Mutating a minibinder against a DUF6630 domain-containing protein

The target was a DUF6630 domain-containing protein from Candidatus Collierbacteria.

Target sequence: MRLTQSERKAIFDQALGANKSFGVDWNFDAEDVAFNIKQVVPHLDINGVRPKQINGDWIEIVTIEGKDYQFNLDSEIKPLEIVGKANLHLKSTGQTFVLFDSKDDEYCFILISLSELPEYLEKGFIEI

Starting binder: LTFEQKQYIIYREHLEASRADRARAELVGATSEERRAAHDEIYQVFLEKPRILQAEHDAEQRQ

Computed backbone of the complex, before any changes:
């Protein structure tokens, strides 16, 4: 039951209209990604974006539900990494983001109930 | 200003530059390759300011 790219895009677009999805480019900073997550999941406590230097690398620190997570400032997969950490907390309340592979520079995420996850994976969405 | 406050200001300046470039790239319809090149250029400029600040800080700590 794998859907086509167009059919998955239609699901993402419908979710966008329902405020259940968002898209960010690979070069979005952690503050922008956290803001987008917060717009879709307003009850998630995600904040505290600040810089730090470790071993000569710049990182961004994001606090999610009181826990600090570190992300390389220049990582091209940083939006995926941040949403992945958010998912650790969302799954405890029966929710998760899945990825729609847009085949371009944009990461596209859809918030679903955890009970829907097998259906979305079968359709060709990607677990994070 | 403390060292950490100066670092934060440089970081904020980088975020604003990156966001401004992204907005300009969208307006002009930049290709993916052009967007990557602009990103890399902005990032290289960003890397130089913290290096200078660190060197000044280290010199001050030796006094």
């Amino acid at each position: 039951m794998r859907l086509t790219q167009s059919e998955r895009k239609a699901i993402f677009d419908q979710a966008l209209g329902a405020n259940k999805s968002f898209g960010v480019d690979w070069n979005f900073d952690a503050e922008d990604v956290a803001f987008n997550i917060k717009q879709v999941v307003p009850h998630l406590d995600i904040n505290g974006v600040r810089p730090k230097q470790i071993n000569g690398d710049w990182i961004e620190i994001v606090t999610i539900e009181g826990k600090d997570y570190q992300f390389n400032l220049d990582s091209e997969i940083k939006p995926l990494e941040i949403v992945g950490k958010a998912n650790l907390h969302l799954k405890s309340t029966g929710q998760t983001f899945v990825l729609f592979d847009s085949k371009d520079d944009e990461y596209c995420f859809i918030l679903i109930s955890l009970s829907e996850l097998p259906e979305y994976l079968e359709k060709g969405f990607i677990e994070i | 200003l403390t060292f950490e406050q100066k670092q934060y200001i440089i970081y904020r300046e980088h975020l604003e530059a990156s966001r401004a470039d992204r907005a300009r790239a969208e307006l002009v319809g930049a290709t993916s390759e052009e967007r990557r090149a602009a990103h890399d250029e902005i990032y290289q400029v960003f890397l130089e300011k913290p290096r200078i600040l660190q060197a000044e800080h280290d010199a001050e700590q030796r006094q």

All structures and binding changes here were computed by a predictive model, not measured.

The first step was Arg19Tyr, in the binder's first helix, where the arginine formed salt bridges with target Asp29, Glu31 and Asp32. Judged against the starting design, it conferred greatly diminished predicted binding. The variant could not be placed reliably, probably because a neutral ring cannot pair with that acidic cluster. The start remained the working design.

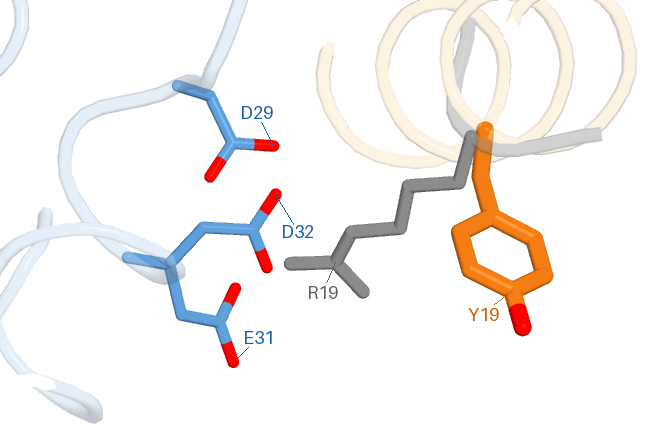
Arg19Tyr, with the old side chain gray, the new one orange and target Asp29, Glu31 and Asp32 blue. Each close-up shows one of several predicted models, with close polar atoms joined by dashes; the text counts only contacts that most of the models share.

Step 2 combined Arg36Tyr and Tyr43Trp in the second helix. Arg36 lay against target Trp26 and paired with Glu76, while Tyr43 touched target Asp74. Against the working design, predicted binding was much weaker. No dependable complex emerged; either the lost charge or the added bulk could have been responsible.

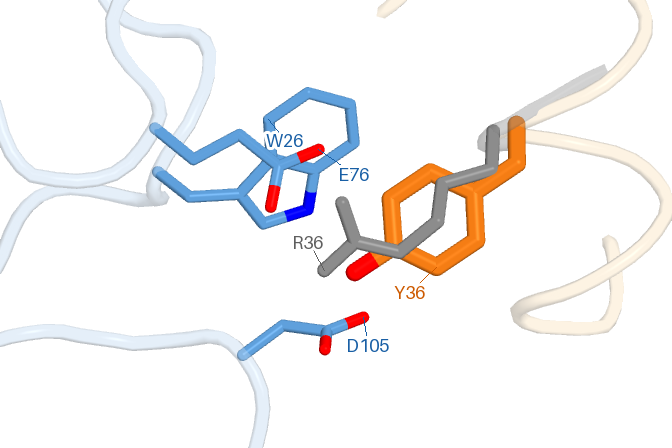
Arg36Tyr, overlaid on the earlier pose, with target Trp26, Glu76 and Asp105.

Step 3 made Tyr11Met and Arg19His. Tyr11, in the first helix, rested on target Pro51 and Glu60 and hydrogen-bonded to the latter; Arg19 faced the acidic cluster. With both mutations, the binder was predicted to grip far worse. Its position became uncertain, plausibly because methionine lacks the hydroxyl and histidine is short and mostly neutral.

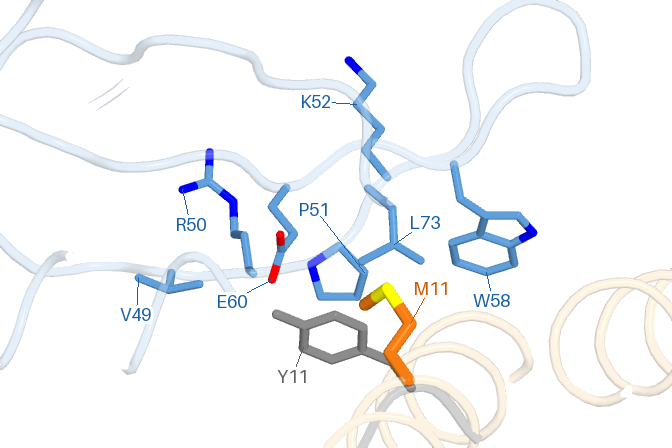
Tyr11Met, overlaid on the earlier pose, near target Pro51, Trp58 and Glu60.

Step 4, Tyr43Asn, replaced the ring beside target Asp74 with a small amide. One would expect this variant to bind more weakly than the working design. Its contacts could not be assigned with confidence, but asparagine probably covered too little of the surface that tyrosine had reached.

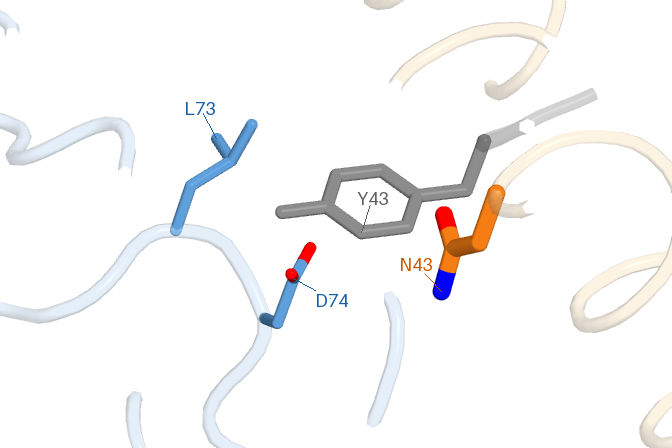
Tyr43Asn beside target Leu73 and Asp74.

Step 5 paired Arg22Lys with Phe46Met. Arg22, in the first helix, touched target Phe28 and formed a salt bridge with Asp32; Phe46, in the second, sat against target Trp58 and Leu73. Following these mutations, the target was predicted to be bound worse. The binding mode was unclear. Charge and hydrophobicity were preserved, suggesting that shape mattered at one or both sites.

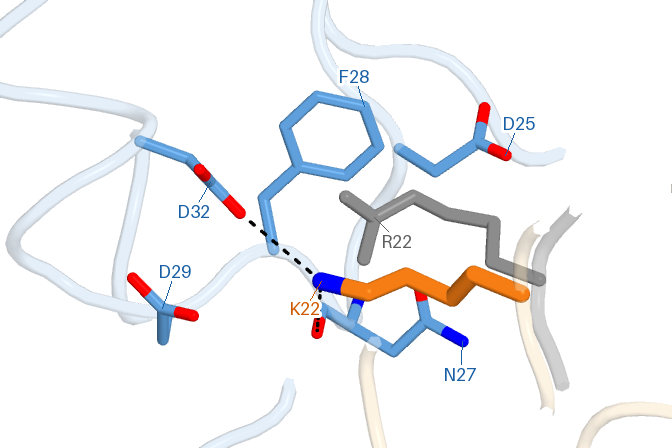
Arg22Lys near target Asp25, Phe28 and Asp32.

Step 6, Phe46His, changed only the ring against target Trp58 and Leu73. Relative to the working design, it conferred diminished binding in the prediction. No trustworthy arrangement was found, and the smaller, polar ring was presumably a poorer partner for those hydrophobic side chains.

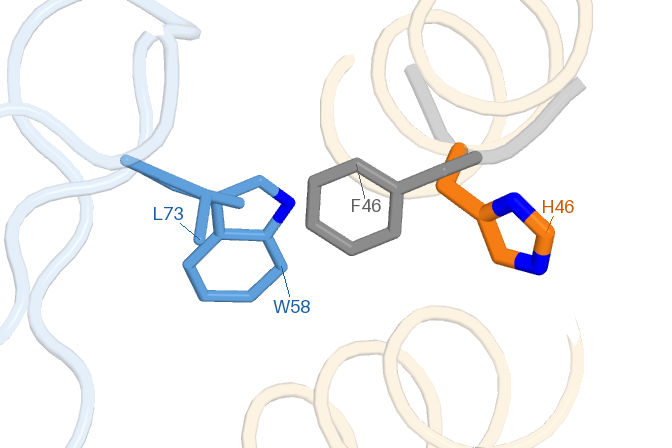
Phe46His beside target Trp58 and Leu73.

Step 7 introduced His14Tyr and His39Asn. His14, in the first helix, only grazed target Leu73; His39, in the second, touched target Trp26 and hydrogen-bonded to Asp74. Versus the working design, predicted binding was stronger, and both mutations were carried forward. Tyr14 now packed against target Leu73, while Asn39 contacted target Trp26 and Asn27 and hydrogen-bonded to the latter. Binder Arg35 also settled against Trp26. Fuller packing or the new hydrogen bond may have helped, but neither mutation was tested alone.

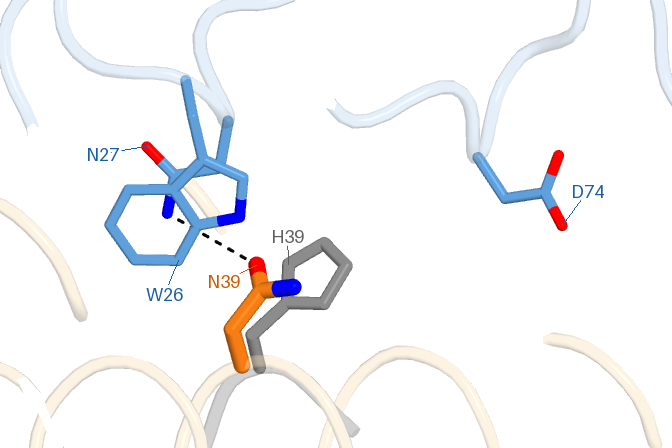
His39Asn with target Trp26, Asn27 and Asp74.

Step 8 made Tyr43Phe and Pro50Gln, at second-helix positions touching target Asp74 and Trp58 respectively. With these, the modelled binder gripped better, and it became the working design. Phe43 reached target Leu73 as well as Asp74, and Gln50 stayed against Trp58. Binder Gln7 lost a hydrogen bond to target Gln53, and binder Tyr11 lost contact with Trp58. A less polar ring may have suited Leu73, or removing proline may have steadied the helix.

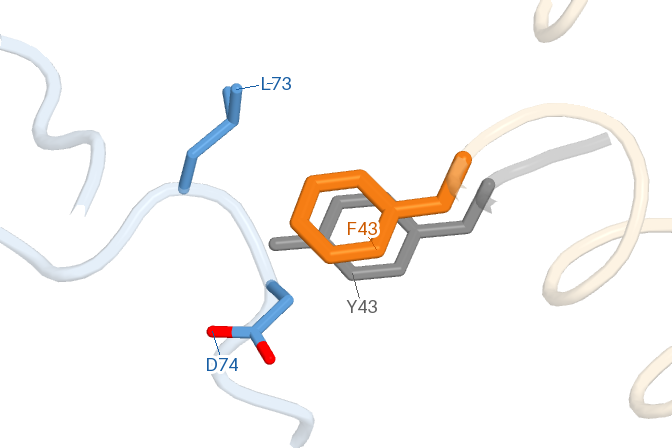
Tyr43Phe beside target Leu73 and Asp74.

Step 9, Asp21Asn, neutralized a first-helix residue with no consistent target contact. The variant was expected to bind far more weakly than the working design. Asn21 brushed target Asn27, and binder Ser18 gained a hydrogen bond to that same residue. These contacts did not explain the drop.

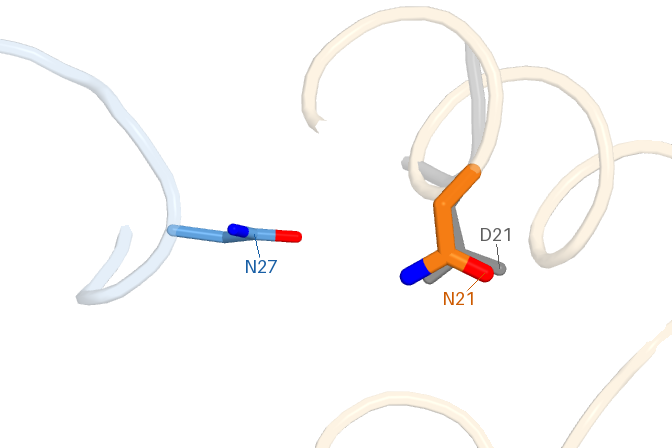
Asp21Asn near target Asn27.

Step 10, Gln50Tyr, put an aromatic ring where glutamine had leaned on target Trp58. After this mutation, the target was predicted to be bound much worse. Tyr50 still touched Trp58 and added packing and a hydrogen bond with target Gln53. The contacts offered no reason for the loss, showing that extra ones need not improve a design.

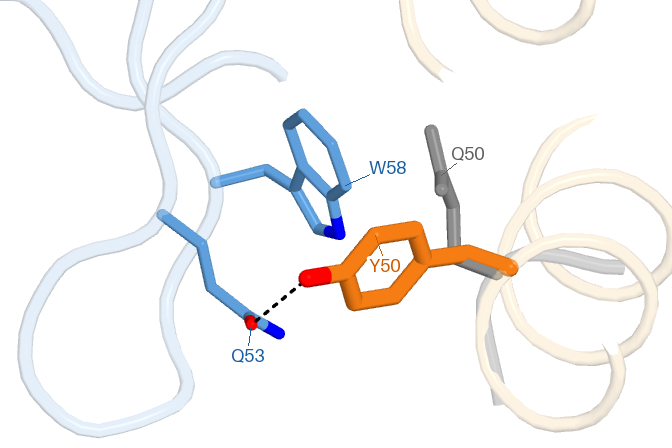
Gln50Tyr with target Gln53 and Trp58.

Step 11 was Phe46Glu, at the ring lying on target Trp58 and Leu73. Judged against the working design, it sharply reduced computed binding. The complex was left poorly defined. As with histidine, a polar group probably suited this patch badly, and burying a charge would cost more still.

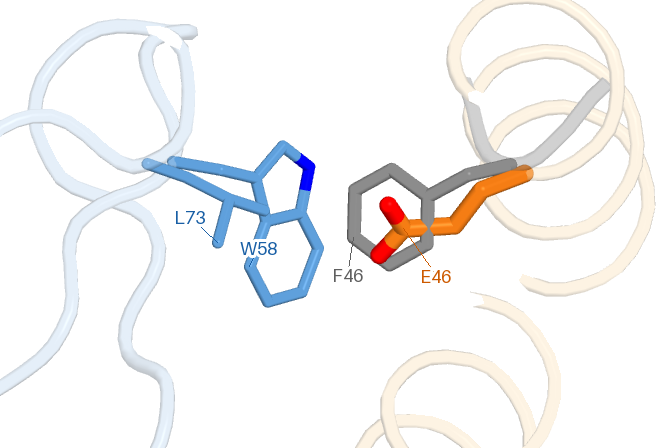
Phe46Glu, overlaid on the earlier pose, with target Trp58 and Leu73.

Step 12 combined Arg19Leu and Arg22Glu. Arg19 paired with the target's acidic cluster, while Arg22 bridged to target Asp32 and touched Asp25 and Phe28. Predicted binding was far weaker than the working design's. No reliable placement remained, likely because positive charge was removed and a carboxylate was set facing an acidic surface.

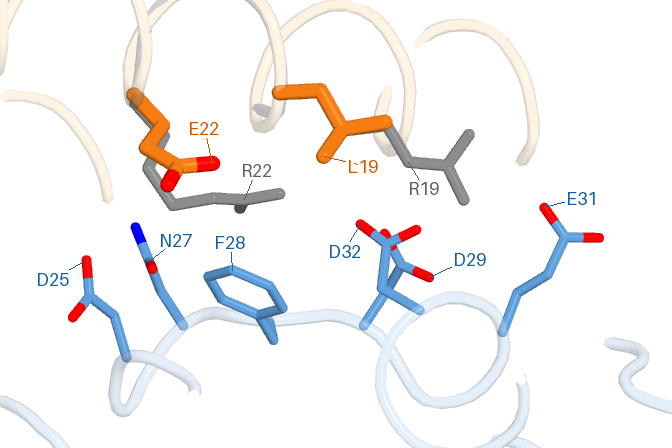
Arg19Leu and Arg22Glu, overlaid on the earlier pose, near target Phe28, Asp29, Glu31 and Asp32.

Step 13, Tyr11Arg, exchanged the ring on target Pro51 and Glu60 for a flexible, positive side chain. With it, the binder was predicted to grip much worse. Its contacts were uncertain. A possible salt bridge to Glu60 apparently could not replace tyrosine's flat packing surface and hydrogen bond.

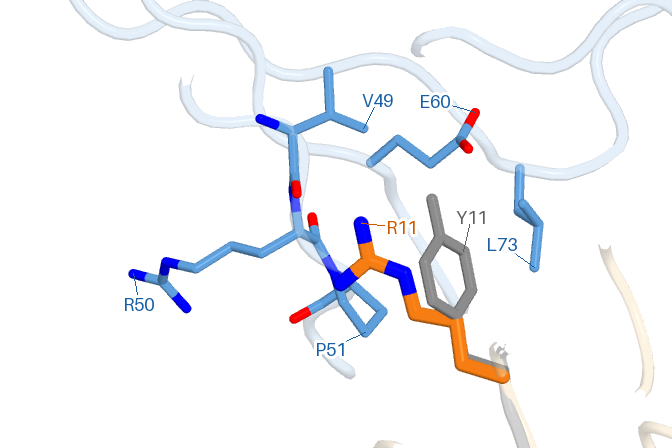
Tyr11Arg, overlaid on the earlier pose, near target Arg50, Pro51 and Glu60.

Step 14 made Arg19Met, opposite the target's acidic cluster, and Phe46Ile, opposite its Trp58 and Leu73. One would expect far weaker binding than with the working design. The model found no convincing fit. Methionine offers length without charge and isoleucine hydrophobicity without a ring, so either could have contributed.

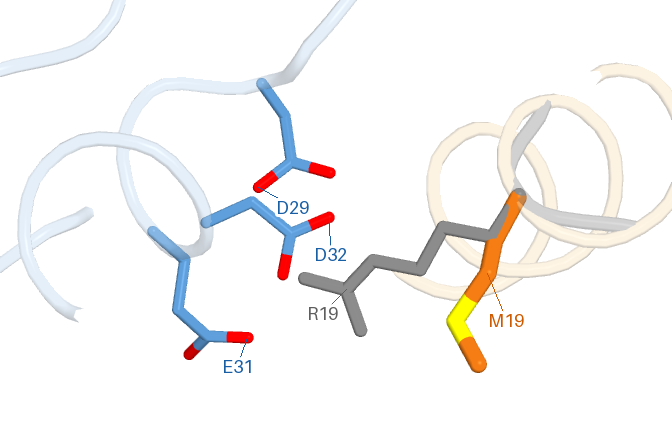
Arg19Met, overlaid on the earlier pose, with target Asp29, Glu31 and Asp32.

Step 15 paired Phe43Leu with Phe46His. Both rings touched target Leu73, with Phe43 also on target Asp74 and Phe46 on target Trp58. Afterwards, the target was bound less well in the prediction. Leu43 kept the same partners, but His46 left Trp58 and only skimmed Leu73. This pointed to position 46, consistent with step 6, without excluding a cost from leucine.

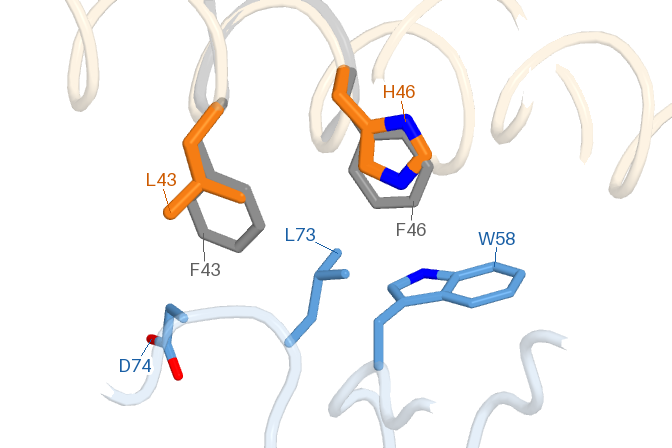
Phe43Leu and Phe46His with target Trp58, Leu73 and Asp74.

Step 16 shortened two first-helix residues through Gln7Ser and Arg19Ala. Gln7 had rested on target Trp58, and Arg19 had engaged the acidic cluster. Compared with the working design, the pair conferred greatly diminished predicted binding. Ser7 scarcely reached Trp58, and Ala19 held no lasting contact. The missing salt bridges were the likelier cause, given step 1.

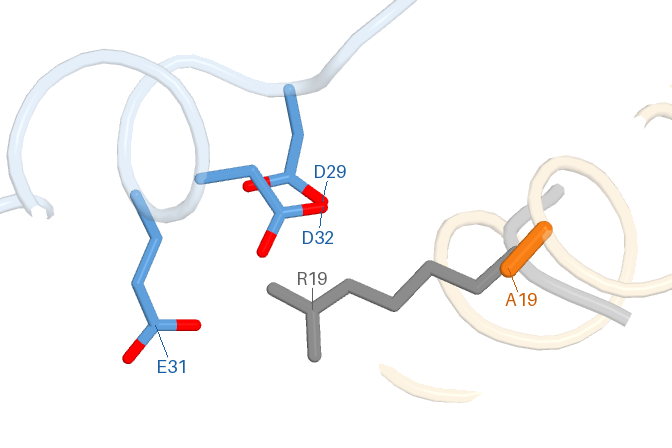
Arg19Ala with target Asp29, Glu31 and Asp32.

Step 17, Gln5Glu, added a negative charge early in the first helix, at a residue without stable target contact. Versus the working design, computed binding was stronger, and the mutation was kept. Glu5 made no stable contact either, so the interface did not explain the gain. Glutamate near a helix's amino terminus can stabilize it, which was one possible reason.

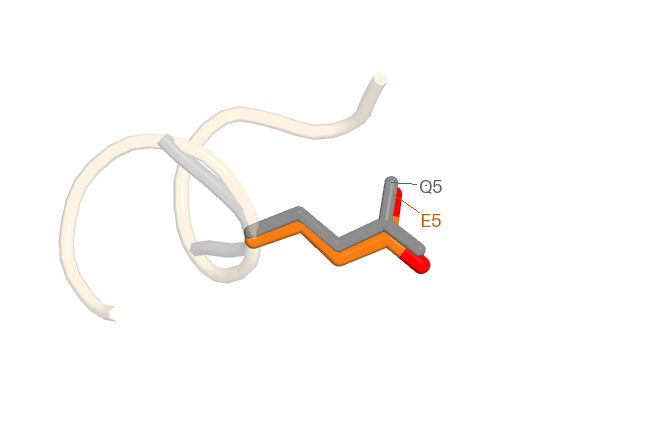
Gln5Glu, with no target residue close enough to draw.

Step 18, Arg19Asn, put a short, neutral amide in place of the arginine bridging to target Asp29, Glu31 and Asp32. With it, the modelled binder gripped far worse than the working design. Asn19 found no regular partner. Binder Arg12 lost its salt bridge to target Glu31, and binder Tyr8 shifted from target Pro51 to Arg50. Binder Tyr11 stopped packing against target Glu60. New hydrogen bonds from binder Tyr11 and Ser18, to target Asp29 and Asn27 respectively, did not compensate, suggesting that Arg19 also held its neighbors in register.

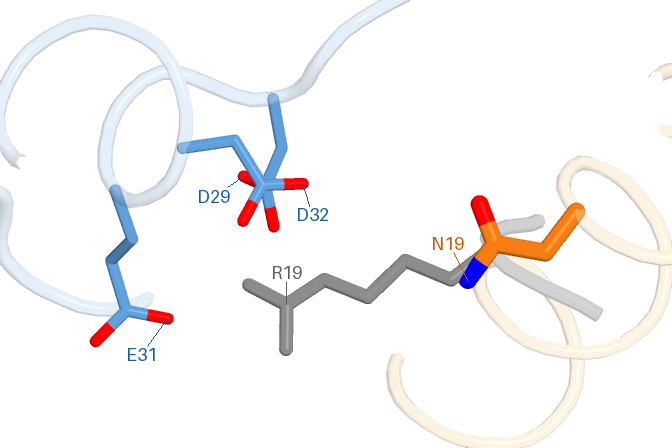
Arg19Asn with target Asp29, Glu31 and Asp32.

The best design came from step 17 and carried Gln5Glu, His14Tyr, His39Asn, Tyr43Phe and Pro50Gln. It was predicted to bind far better than the start, with a confidently modelled interface.

Final binder: LTFEEKQYIIYREYLEASRADRARAELVGATSEERRAANDEIFQVFLEKQRILQAEHDAEQRQ

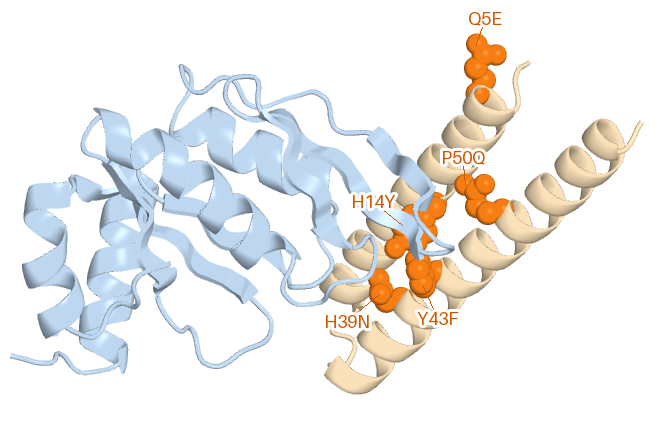
The final complex, with the target pale blue, the binder pale orange and the mutated side chains as orange spheres.

Overall, the predictions favored arginines facing the target's acidic residues. Binder Arg19, against target Asp29, Glu31 and Asp32, was the clearest case, as every variant lacking it fared far worse. Binder Arg12, Arg22, Arg35 and Arg36 supplied further salt bridges. Aromatic packing was also favored: binder Tyr11 on target Pro51 and Glu60, and binder Phe46 on target Trp58 and Leu73.

Binder Tyr14 and Phe43 joined the packing on target Leu73, and binder Gln50 lay on target Trp58, but each arrived in a pair of mutations, as did Asn39, which was not among the final contacts. On the binder, the predictions also preferred Glu5 and Asp21, for reasons the contacts left open. They argued against neutral residues at 19, arginine at 11, asparagine at 21 or 43, polar side chains at 46 and tyrosine at 50.